The target is the N-terminal domain of a bacterial transcription elongation factor of the GreA/GreB family. These proteins help stalled RNA polymerase resume transcription.

Target sequence: MREIQTKAQKLRDLKKRLKELEEVKLKEALAKYGQAYQESTSNWNENAAWELADEEVSVLRAMITGIKTEIKNLKHPPSPAPTNDPPSGENSK

The binder is a minibinder of 71 residues. In the model of the starting design, its placement on the target is not settled, so there are no contacts to read from it.

Starting design: SSEEMQAVLDFIEEHVRKVVKSGDRKKLRDALHFAQVHHELLGIQAKTERDKRIIREIGEQIERLERALAQ

Structure prediction before any mutation:
């Protein structure tokens, strides 16, 4: 199993996926959501299709937020916990 | 696109006007959720100053709905 994906390659892949989610998938999901809502307002009844579409856009929002966070962390890693060396005393000689 | 975002805003403005006049609290809650979803998700896509203005105007409609629900 190869583990040689560079930071730059990982960032590029994440940005590509983010662009697809934001420009393609989100636009498609919002169009469906808007159409479902507009149809529900004609009857003003509860609309299961609108609620289902709402769940779909919620999932996409979470995915986009997660990828943005991952990109941010790769560019500006949080300060990791300090690297703790073992105490001067050697416990496992 | 900006044009798709404008169409969403246009719908929200007309819809909010009708729903606020109705005073129906269920319709107000449904409209508020719809506007909030679009405010958040179109905000992710906003790139131009026109886009950002559209998003801000959706936020103003959200405030109108919130005020109506607070009555």
């Amino acid at each position: 199993m190869r583990e040689i994906q560079t930071k730059a390659q990982k960032l590029r892949d994440l940005k590509k996926r983010l662009k697809e989610l934001e420009e393609v998938k989100l636009k498609e999901a919002l169009a469906k959501y808007g159409q479902a809502y507009q149809e529900s307002t004609s009857n003003w009844n509860e609309n299961a299709a609108w609620e289902l579409a709402d769940e779909e856009v919620s999932v996409l929002r979470a995915m986009i937020t997660g990828i943005k966070t991952e990109i941010k962390n790769l560019k500006h890693p949080p300060s990791p916990a300090p690297t703790n060396d073992p105490p001067s005393g050697e416990n496992s000689k | 696109s900006s044009e798709e975002m404008q169409a969403v805003l246009d719908f929200i403005e007309e819809h909010v006007r009708k729903v606020v006049k109705s005073g129906d609290r269920k319709k107000l809650r449904d409209a508020l959720h719809f506007a909030q979803v679009h405010h958040e998700l179109l905000g992710i896509q906003a790139k131009t100053e026109r886009d950002k203005r559209i998003i801000r105007e959706i936020g103003e409609q959200i405030e109108r709905l919130e005020r109506a629900l607070a009555q």

Every structure here, and every effect on binding, comes from a prediction model and not from a laboratory test. Whether any of these designs really binds is unknown. Each candidate below changes one or two residues of the best design so far and is compared with it.

The first candidate carries two swaps in the binder's second helix, Phe34Ser and Leu41Tyr. One trades an aromatic side chain for a small polar one, and the other trades an aliphatic side chain for a larger aromatic one. What the old residues touch is unclear. The affinity of the Phe34Ser and Leu41Tyr variant for the target is estimated to be lower than that of the starting design, which stays the best. The new side chains have no reliable placement either, so the contacts offer no explanation, and the two swaps can't be told apart.

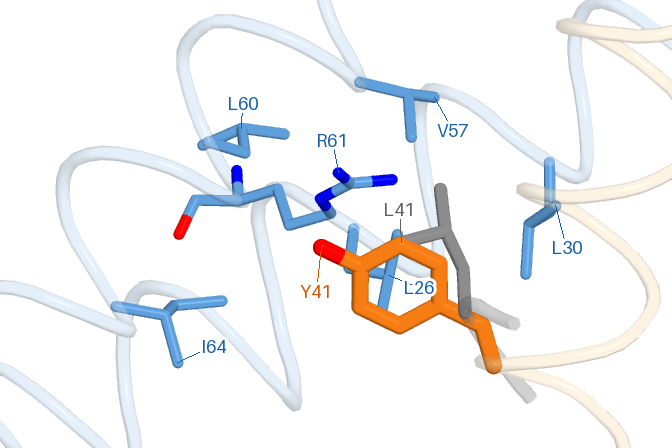
Close-up of Leu41Tyr, with the old side chain in gray, the new one in orange and target residues including Leu26, Leu30, Val57 and Arg61 in blue. Throughout, dashed lines are the polar contacts of just the one model drawn; the text follows the consensus of the predictions, so the two can differ.

Ala31Val is a single swap on the second helix, replacing a very small side chain with a bulkier nonpolar one. The old residue's surroundings are again uncertain. On the matter of Ala31Val, binding is predicted to suffer, and the starting design is kept. Val31 can't be placed with confidence. The added bulk may be unwelcome, but that is only an inference from size.

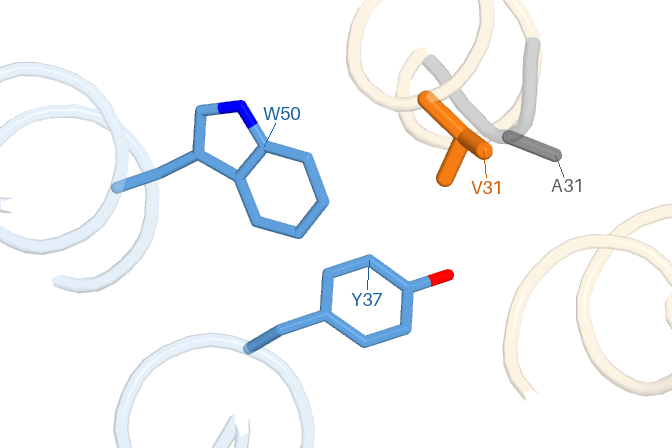
Close-up of Ala31Val, with the target's Tyr37 and Trp50 drawn.

Val37Asn puts a polar amide where the second helix has a nonpolar side chain, whose neighbors are still unknown. Introduce Val37Asn and what you get is a predicted decline in binding, so the swap is dropped. The pose stays unclear. A plausible reading is that this position prefers a nonpolar side chain.

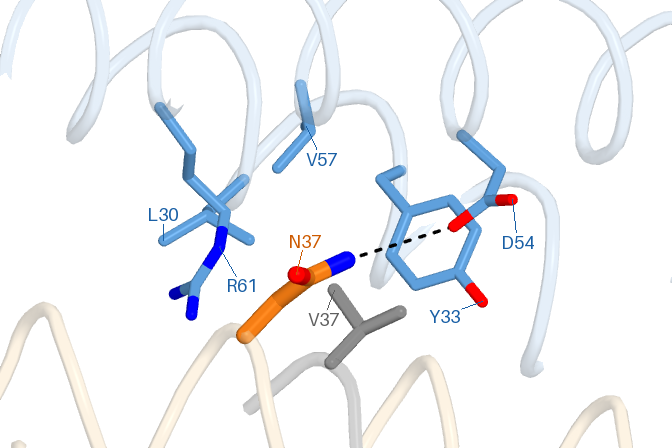
Close-up of Val37Asn, with target residues including Leu30, Tyr33, Asp54 and Val57 drawn.

Ala31Met returns to position 31, this time with a long, flexible, nonpolar side chain in place of the small alanine. There is still no dependable contact to report for the old residue. After Ala31Met, the binder is predicted to bind more loosely, and the starting design remains the best. Met31 has no trustworthy placement. Like valine, methionine is larger than alanine, so size is again the likeliest objection.

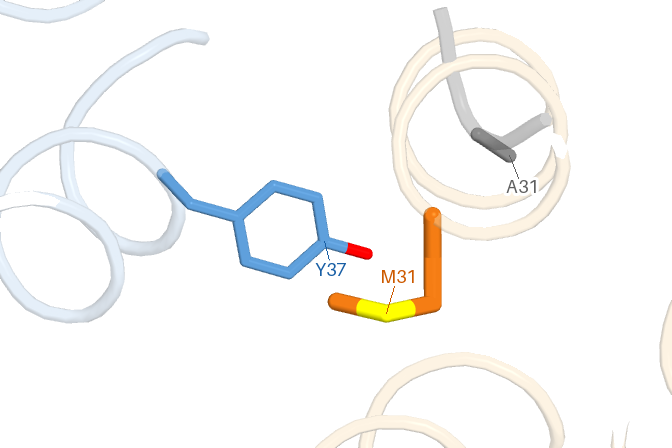
Close-up of Ala31Met, with the target's Tyr37 drawn.

Lys18Glu reverses a charge on the binder's first helix, from positive to negative. As before, the old residue's contacts can't be read. Binding with Lys18Glu is predicted to improve, and the swap is carried forward. Glu18 itself has no lasting contact with the target, so the interface doesn't explain the gain. The new best design does have a readable pose, which gives the swaps that follow a starting point.

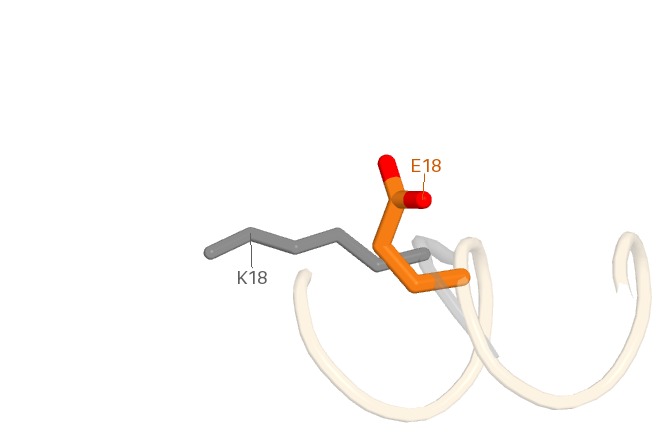
Close-up of Lys18Glu, where no target residue is close enough to be drawn.

His33Trp concerns a second-helix histidine that hydrogen-bonds to the target's Asp54. The swap brings in a large aromatic side chain. Modelled in complex with the target, the His33Trp variant is seemingly a much weaker binder, and it is set aside. Its pose is no longer reliable. Tryptophan can't carry a positive charge, so it is probably a poorer partner for an aspartate.

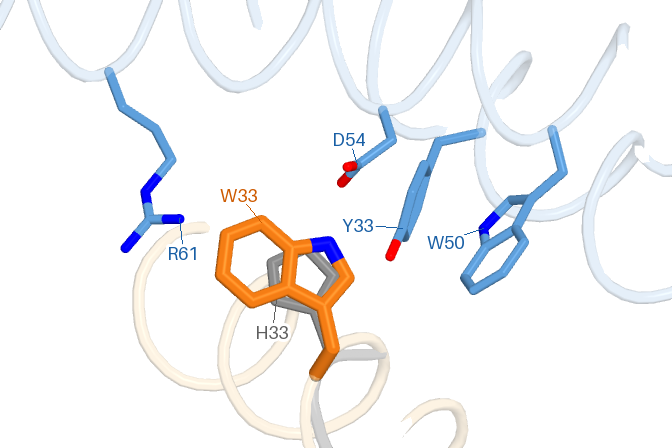
Close-up of His33Trp, laid onto the earlier design's pose, with the target's Tyr33, Trp50, Asp54 and Arg61 drawn.

Phe34Leu replaces an aromatic residue on the second helix that lies against the target's Tyr33, Gly34 and Tyr37. Leucine keeps the nonpolar character but has no ring. The affinity of the Phe34Leu variant is estimated to be far lower than that of the best design so far, which stands. No dependable contacts remain to compare. The likely reason is the missing ring, in a spot lined by two tyrosines.

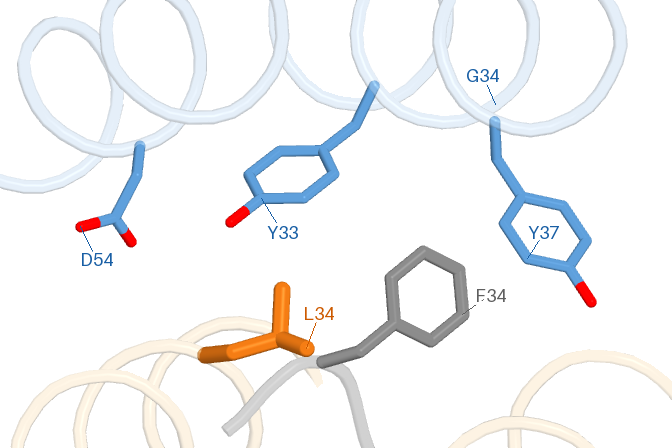
Close-up of Phe34Leu, with the target's Tyr33, Gly34, Tyr37 and Asp54 drawn.

The next candidate pairs His15Thr on the first helix with Ala31Tyr on the second. His15 hydrogen-bonds to the target's Tyr37 and packs against Tyr37 and Thr41, while Ala31 makes only slight contact with Tyr37. On the matter of His15Thr and Ala31Tyr together, binding is predicted to suffer badly, and neither swap is kept. The pose is lost. The smaller threonine may give up contact with Tyr37 and the large tyrosine may crowd it, but the pair can't be separated.

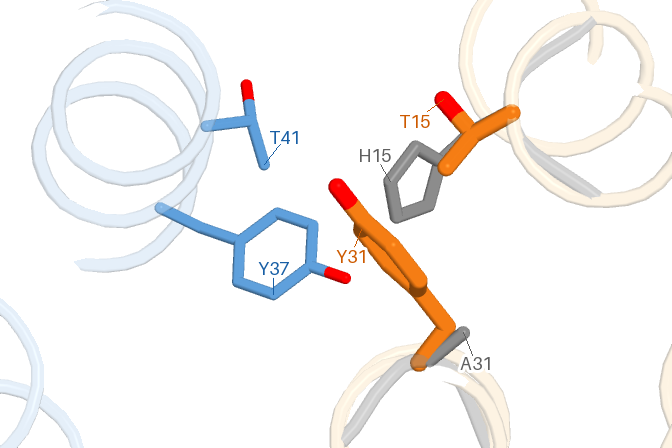
Close-up of His15Thr and Ala31Tyr, laid onto the earlier design's pose, with the target's Tyr37 and Thr41 drawn.

His33Arg and Gln45Leu come together, both on the second helix. His33 hydrogen-bonds to the target's Asp54, and Gln45 hydrogen-bonds to the backbone of Glu22. Introduce His33Arg and Gln45Leu and what you get is a predicted improvement in binding, so both are carried forward. Arg33 now forms a salt bridge with Asp54 and packs on Trp50, while Leu45 packs on Glu22 and Leu26. Elsewhere, the binder's Leu41 gains contact with Val57, and His15 loses Thr41. The added charge pairing and nonpolar contact probably both suit the site, though their shares are unknown.

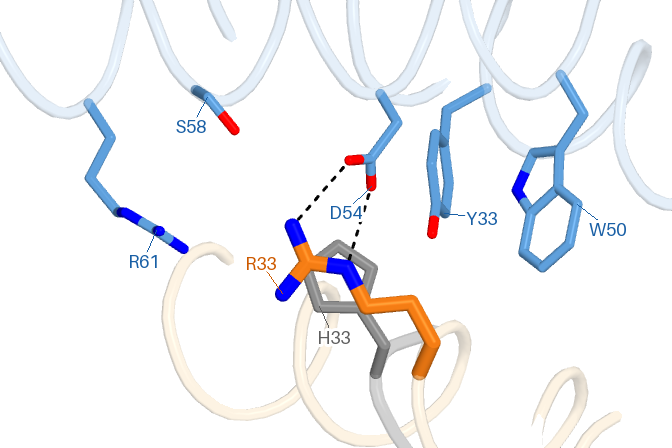
Close-up of His33Arg, with target residues including Trp50, Asp54 and Arg61 drawn.

Phe11Tyr and Lys47Glu make up the next candidate. Phe11, on the first helix, packs on the target's Tyr37 and Gln38. Lys47, in the loop after the second helix, only grazes Glu23. After Phe11Tyr and Lys47Glu, the binder is expected to bind more loosely, and both are dropped. Tyr11 keeps Tyr37 but loses Gln38, and Glu47 has no steady contact. The reduced packing at position 11 may matter, but the loop swap clouds the comparison.

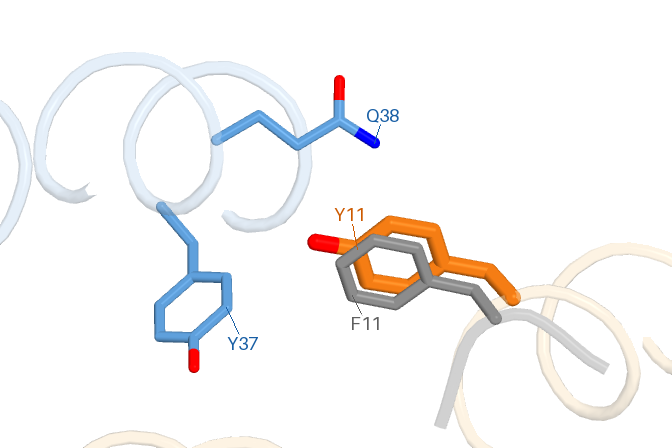
Close-up of Phe11Tyr, with the target's Tyr37 and Gln38 drawn.

Arg33Lys and Leu41Trp are tried as a pair on the second helix. Arg33 packs on the target's Trp50 and forms a salt bridge with Asp54, and Leu41 packs on Leu26, Leu30, Val57 and Arg61. Binding with Arg33Lys and Leu41Trp is predicted to worsen, so the best design so far is unchanged. Lys33 keeps the salt bridge but loses Trp50, while Trp41 keeps all its old neighbors and adds Ile64. The lost packing on Trp50 could explain the result, though the bulk of Trp41 could too.

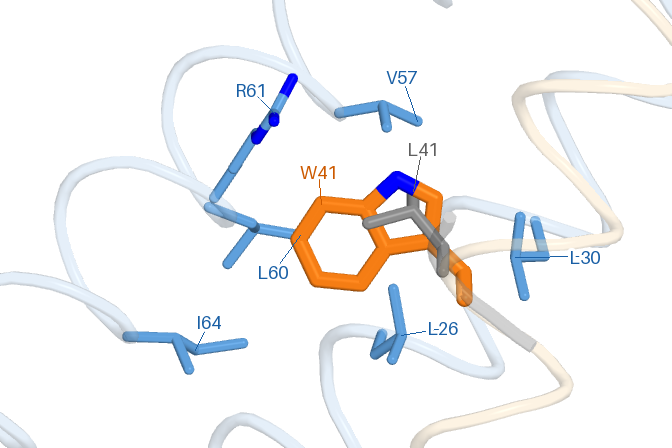
Close-up of Leu41Trp, with target residues including Leu26, Leu30, Val57, Arg61 and Ile64 drawn.

Phe11Ile is a lone swap at the first-helix phenylalanine that rests on the target's Tyr37 and Gln38. Modelled in complex with the target, the Phe11Ile variant is seemingly a much weaker binder, and Phe11 stays. No reliable pose is left. Isoleucine is nonpolar but not aromatic, so the loss of the ring beside Tyr37 is the probable cause.

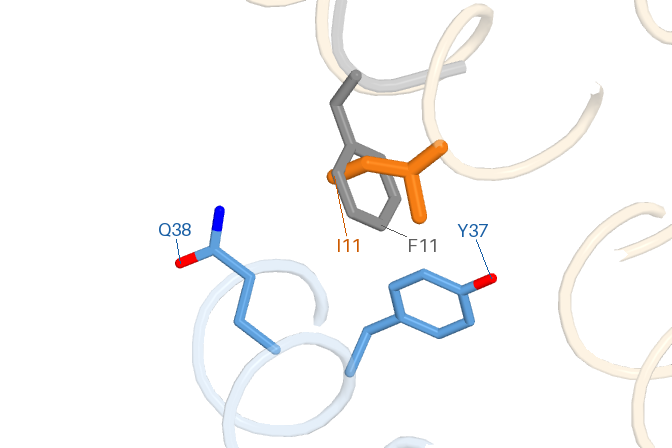
Close-up of Phe11Ile, with the target's Tyr37 and Gln38 drawn.

Val37Ile adds a single carbon to a second-helix side chain that packs on the target's Tyr33. The affinity of the Val37Ile variant is estimated to be far lower than that of the best design so far, and the swap is rejected. The model no longer gives a firm placement. Isoleucine is as nonpolar as valine, so the likely trouble is size, though a drop this large from so small a change is surprising.

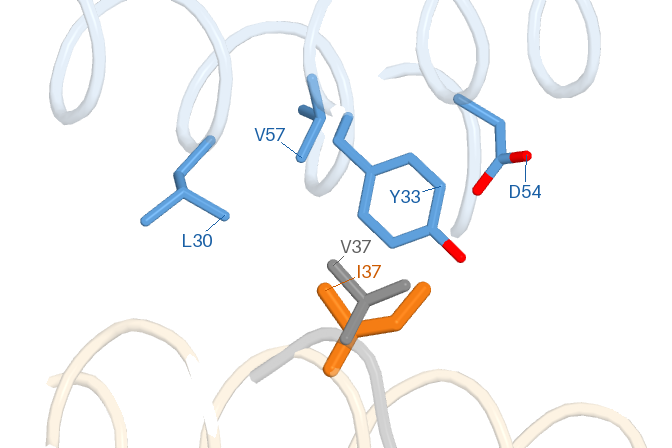
Close-up of Val37Ile, with the target's Leu30, Tyr33, Asp54 and Val57 drawn.

Ala31Ser and Leu42Val are both mild swaps on the second helix. Ala31 has a marginal contact with the target's Tyr37, and Leu42 has a similarly slight one with Leu30. On the matter of Ala31Ser and Leu42Val, binding is predicted to suffer heavily, and neither is kept. With such slight contacts before and no settled pose after, the interface doesn't explain the size of the loss.

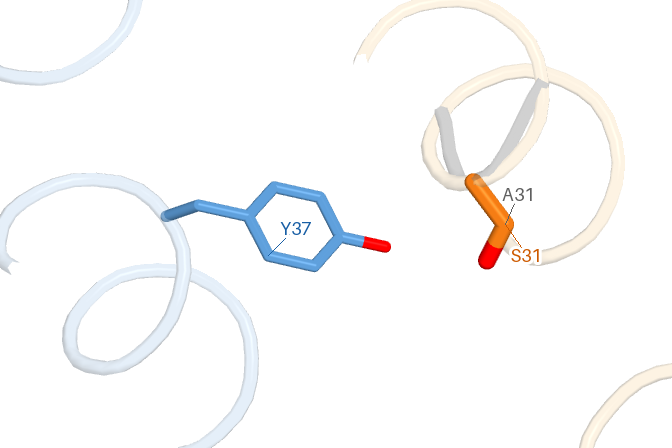
Close-up of Ala31Ser, laid onto the earlier design's pose, with the target's Tyr37 drawn.

Asp30Pro and Glu40Ala fall on two parts of the second helix's contact surface. Asp30 packs on the target's Trp50, while Glu40 packs on Arg61 and forms a salt bridge with it. Introduce Asp30Pro and Glu40Ala and what you get is a steep predicted decline in binding, so the design is left as it was. The pose is gone. Proline tends to disrupt helices and alanine can't form a salt bridge, so either swap could be to blame.

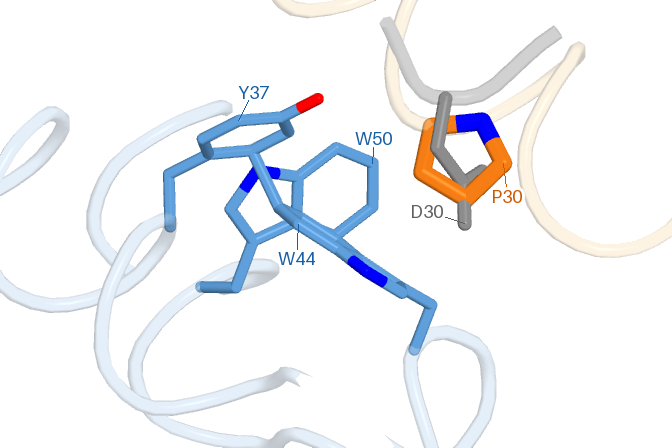
Close-up of Asp30Pro, with the target's Tyr37, Trp44 and Trp50 drawn.

Phe11Leu and Phe34Val remove an aromatic ring from each of the first two helices. Phe11 packs on the target's Tyr37 and Gln38, and Phe34 on Tyr33, Gly34 and Tyr37. After Phe11Leu and Phe34Val, the binder is predicted to bind much more loosely, and both phenylalanines stay. No contacts can be read afterward. Losing aromatic packing near the tyrosines is the likely reason, though the shares of the two swaps remain open.

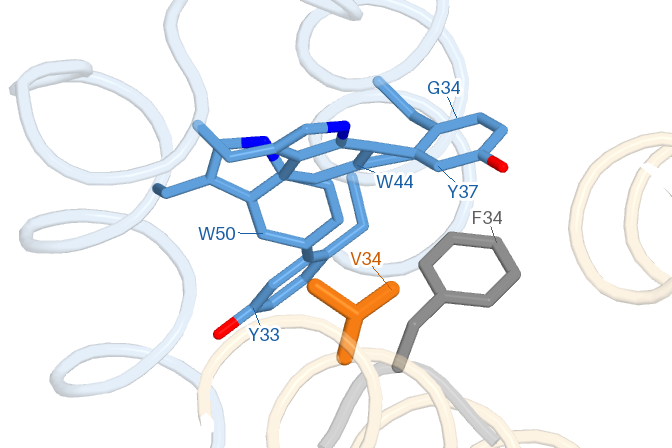
Close-up of Phe34Val, with target residues including Tyr33, Gly34, Tyr37 and Trp50 drawn.

Leu41Ser puts a small polar side chain on the second helix in place of a leucine that packs on the target's Leu26, Leu30, Val57 and Arg61. Binding with Leu41Ser is predicted to improve greatly, and the swap is carried forward. Ser41 still packs on Leu26 and Leu30, loses Val57 and gains a hydrogen bond to Arg61. The binder's Ile44 also now packs on Arg61. A small polar group probably suits a spot that mixes nonpolar side chains with an arginine.

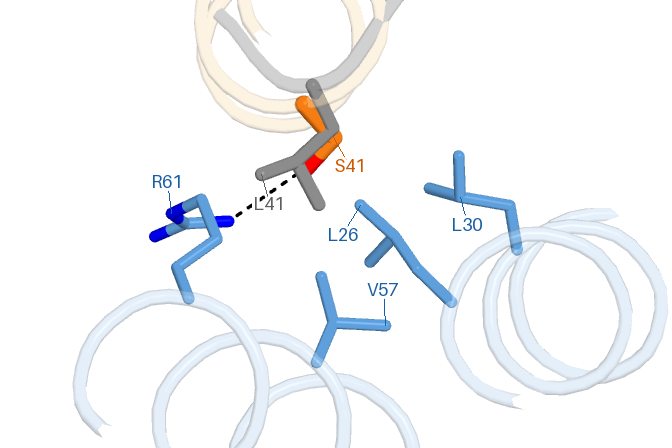
Close-up of Leu41Ser, with the target's Leu26, Leu30, Val57 and Arg61 drawn.

Arg33Met and Val37Ile are combined on the second helix. Arg33 packs on the target's Trp50 and pairs with Asp54, despite sitting near the like-charged Arg61, and Val37 packs on Tyr33. Modelled in complex with the target, the Arg33Met and Val37Ile variant is seemingly a much weaker binder, so both swaps are dropped. Its pose is unreliable. Methionine can't form the salt bridge, but Val37Ile already looked very costly alone, so the part played by Arg33Met is uncertain.

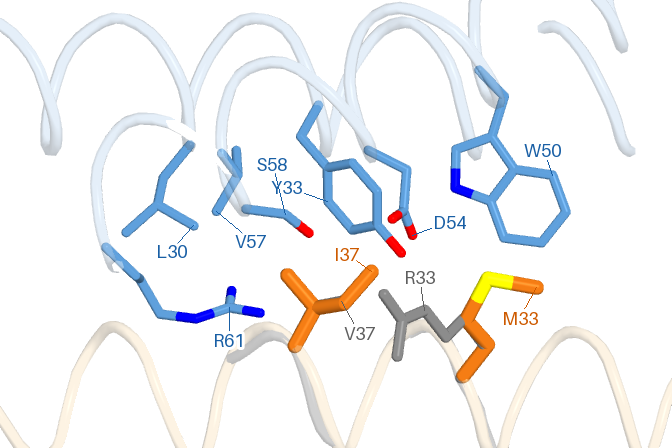
Close-up of Arg33Met and Val37Ile, laid onto the earlier design's pose, with target residues including Tyr33, Trp50, Asp54 and Arg61 drawn.

Ser41Leu and Ile44Leu are again a second-helix pair. Ser41 packs on the target's Leu26 and Leu30 and hydrogen-bonds to Arg61, while Ile44 packs on Glu22, Leu26, Arg61 and Ile64. The affinity of the Ser41Leu and Ile44Leu variant is estimated to be far lower than that of the best design so far, which keeps its place. Leu41 regains Val57 but loses the hydrogen bond, and Leu44 keeps only Arg61. Undoing the serine swap probably accounts for much of the loss, while the effect of Ile44Leu is unresolved.

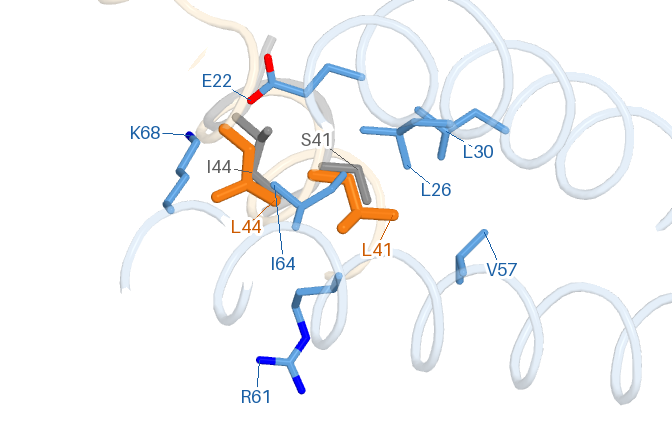
Close-up of Ser41Leu and Ile44Leu, with target residues including Glu22, Leu26, Val57, Arg61 and Ile64 drawn.

The best design overall is therefore the start plus Lys18Glu, His33Arg, Gln45Leu and Leu41Ser. It is predicted to bind far better than the start, and its modelled pose is now a confident one.

Final design: SSEEMQAVLDFIEEHVREVVKSGDRKKLRDALRFAQVHHESLGILAKTERDKRIIREIGEQIERLERALAQ

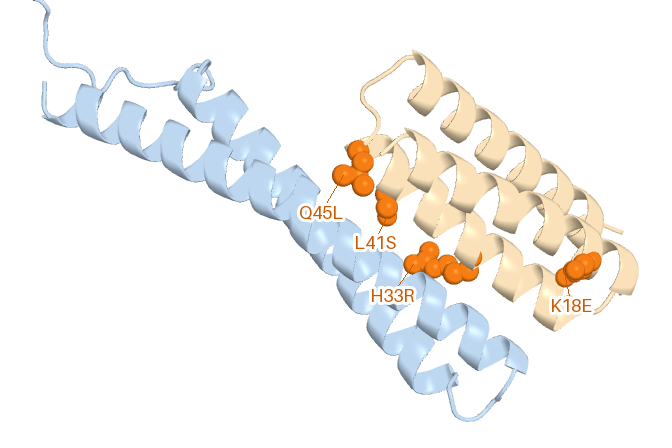
The whole final complex, with the target in pale blue, the binder in pale orange and the side chains that differ from the start as orange spheres.

What the predictions favor is a binder that lays its second helix along the target's helices, with support from the first. Around the target's Tyr33 and Tyr37, they favor phenylalanine at positions 11 and 34. Leucine at 34 and isoleucine at 11 each look very costly alone, and tyrosine at 11 did worse in a pair. Position 37 calls for valine, since both polar asparagine and slightly larger isoleucine fare worse. Position 31 is best left as alanine: valine and methionine each lose ground alone, while tyrosine and serine were tried only in losing pairs. His15, which touches Tyr37, is also worth keeping, though its one replacement came with another swap.

Near the target's Trp50 and Asp54, position 33 seems to want a positive charge with enough reach to pack as well. Arginine does both in the final model, tryptophan fails alone, and lysine and methionine lost in pairs. Asp30 and Glu40, which meet Trp50 and Arg61, were changed only together, so keeping both is the cautious choice.

Toward the target's Leu26, Leu30 and Arg61, position 41 favors a small polar serine. Leucine is clearly poorer there, and the bulky aromatics tried did no better in their pairs. Nonpolar side chains at 44 and 45 fit beside Leu26, but leucine at 45 arrived with another swap, and the preference for isoleucine over leucine at 44 is unproven. Glutamate at 18 helps in the predictions without touching the target, a reminder that contacts don't explain everything. Above all, the predictions advise against stripping rings from the tyrosine patch, adding bulk at 31 or 37, or giving up the charge that faces Asp54.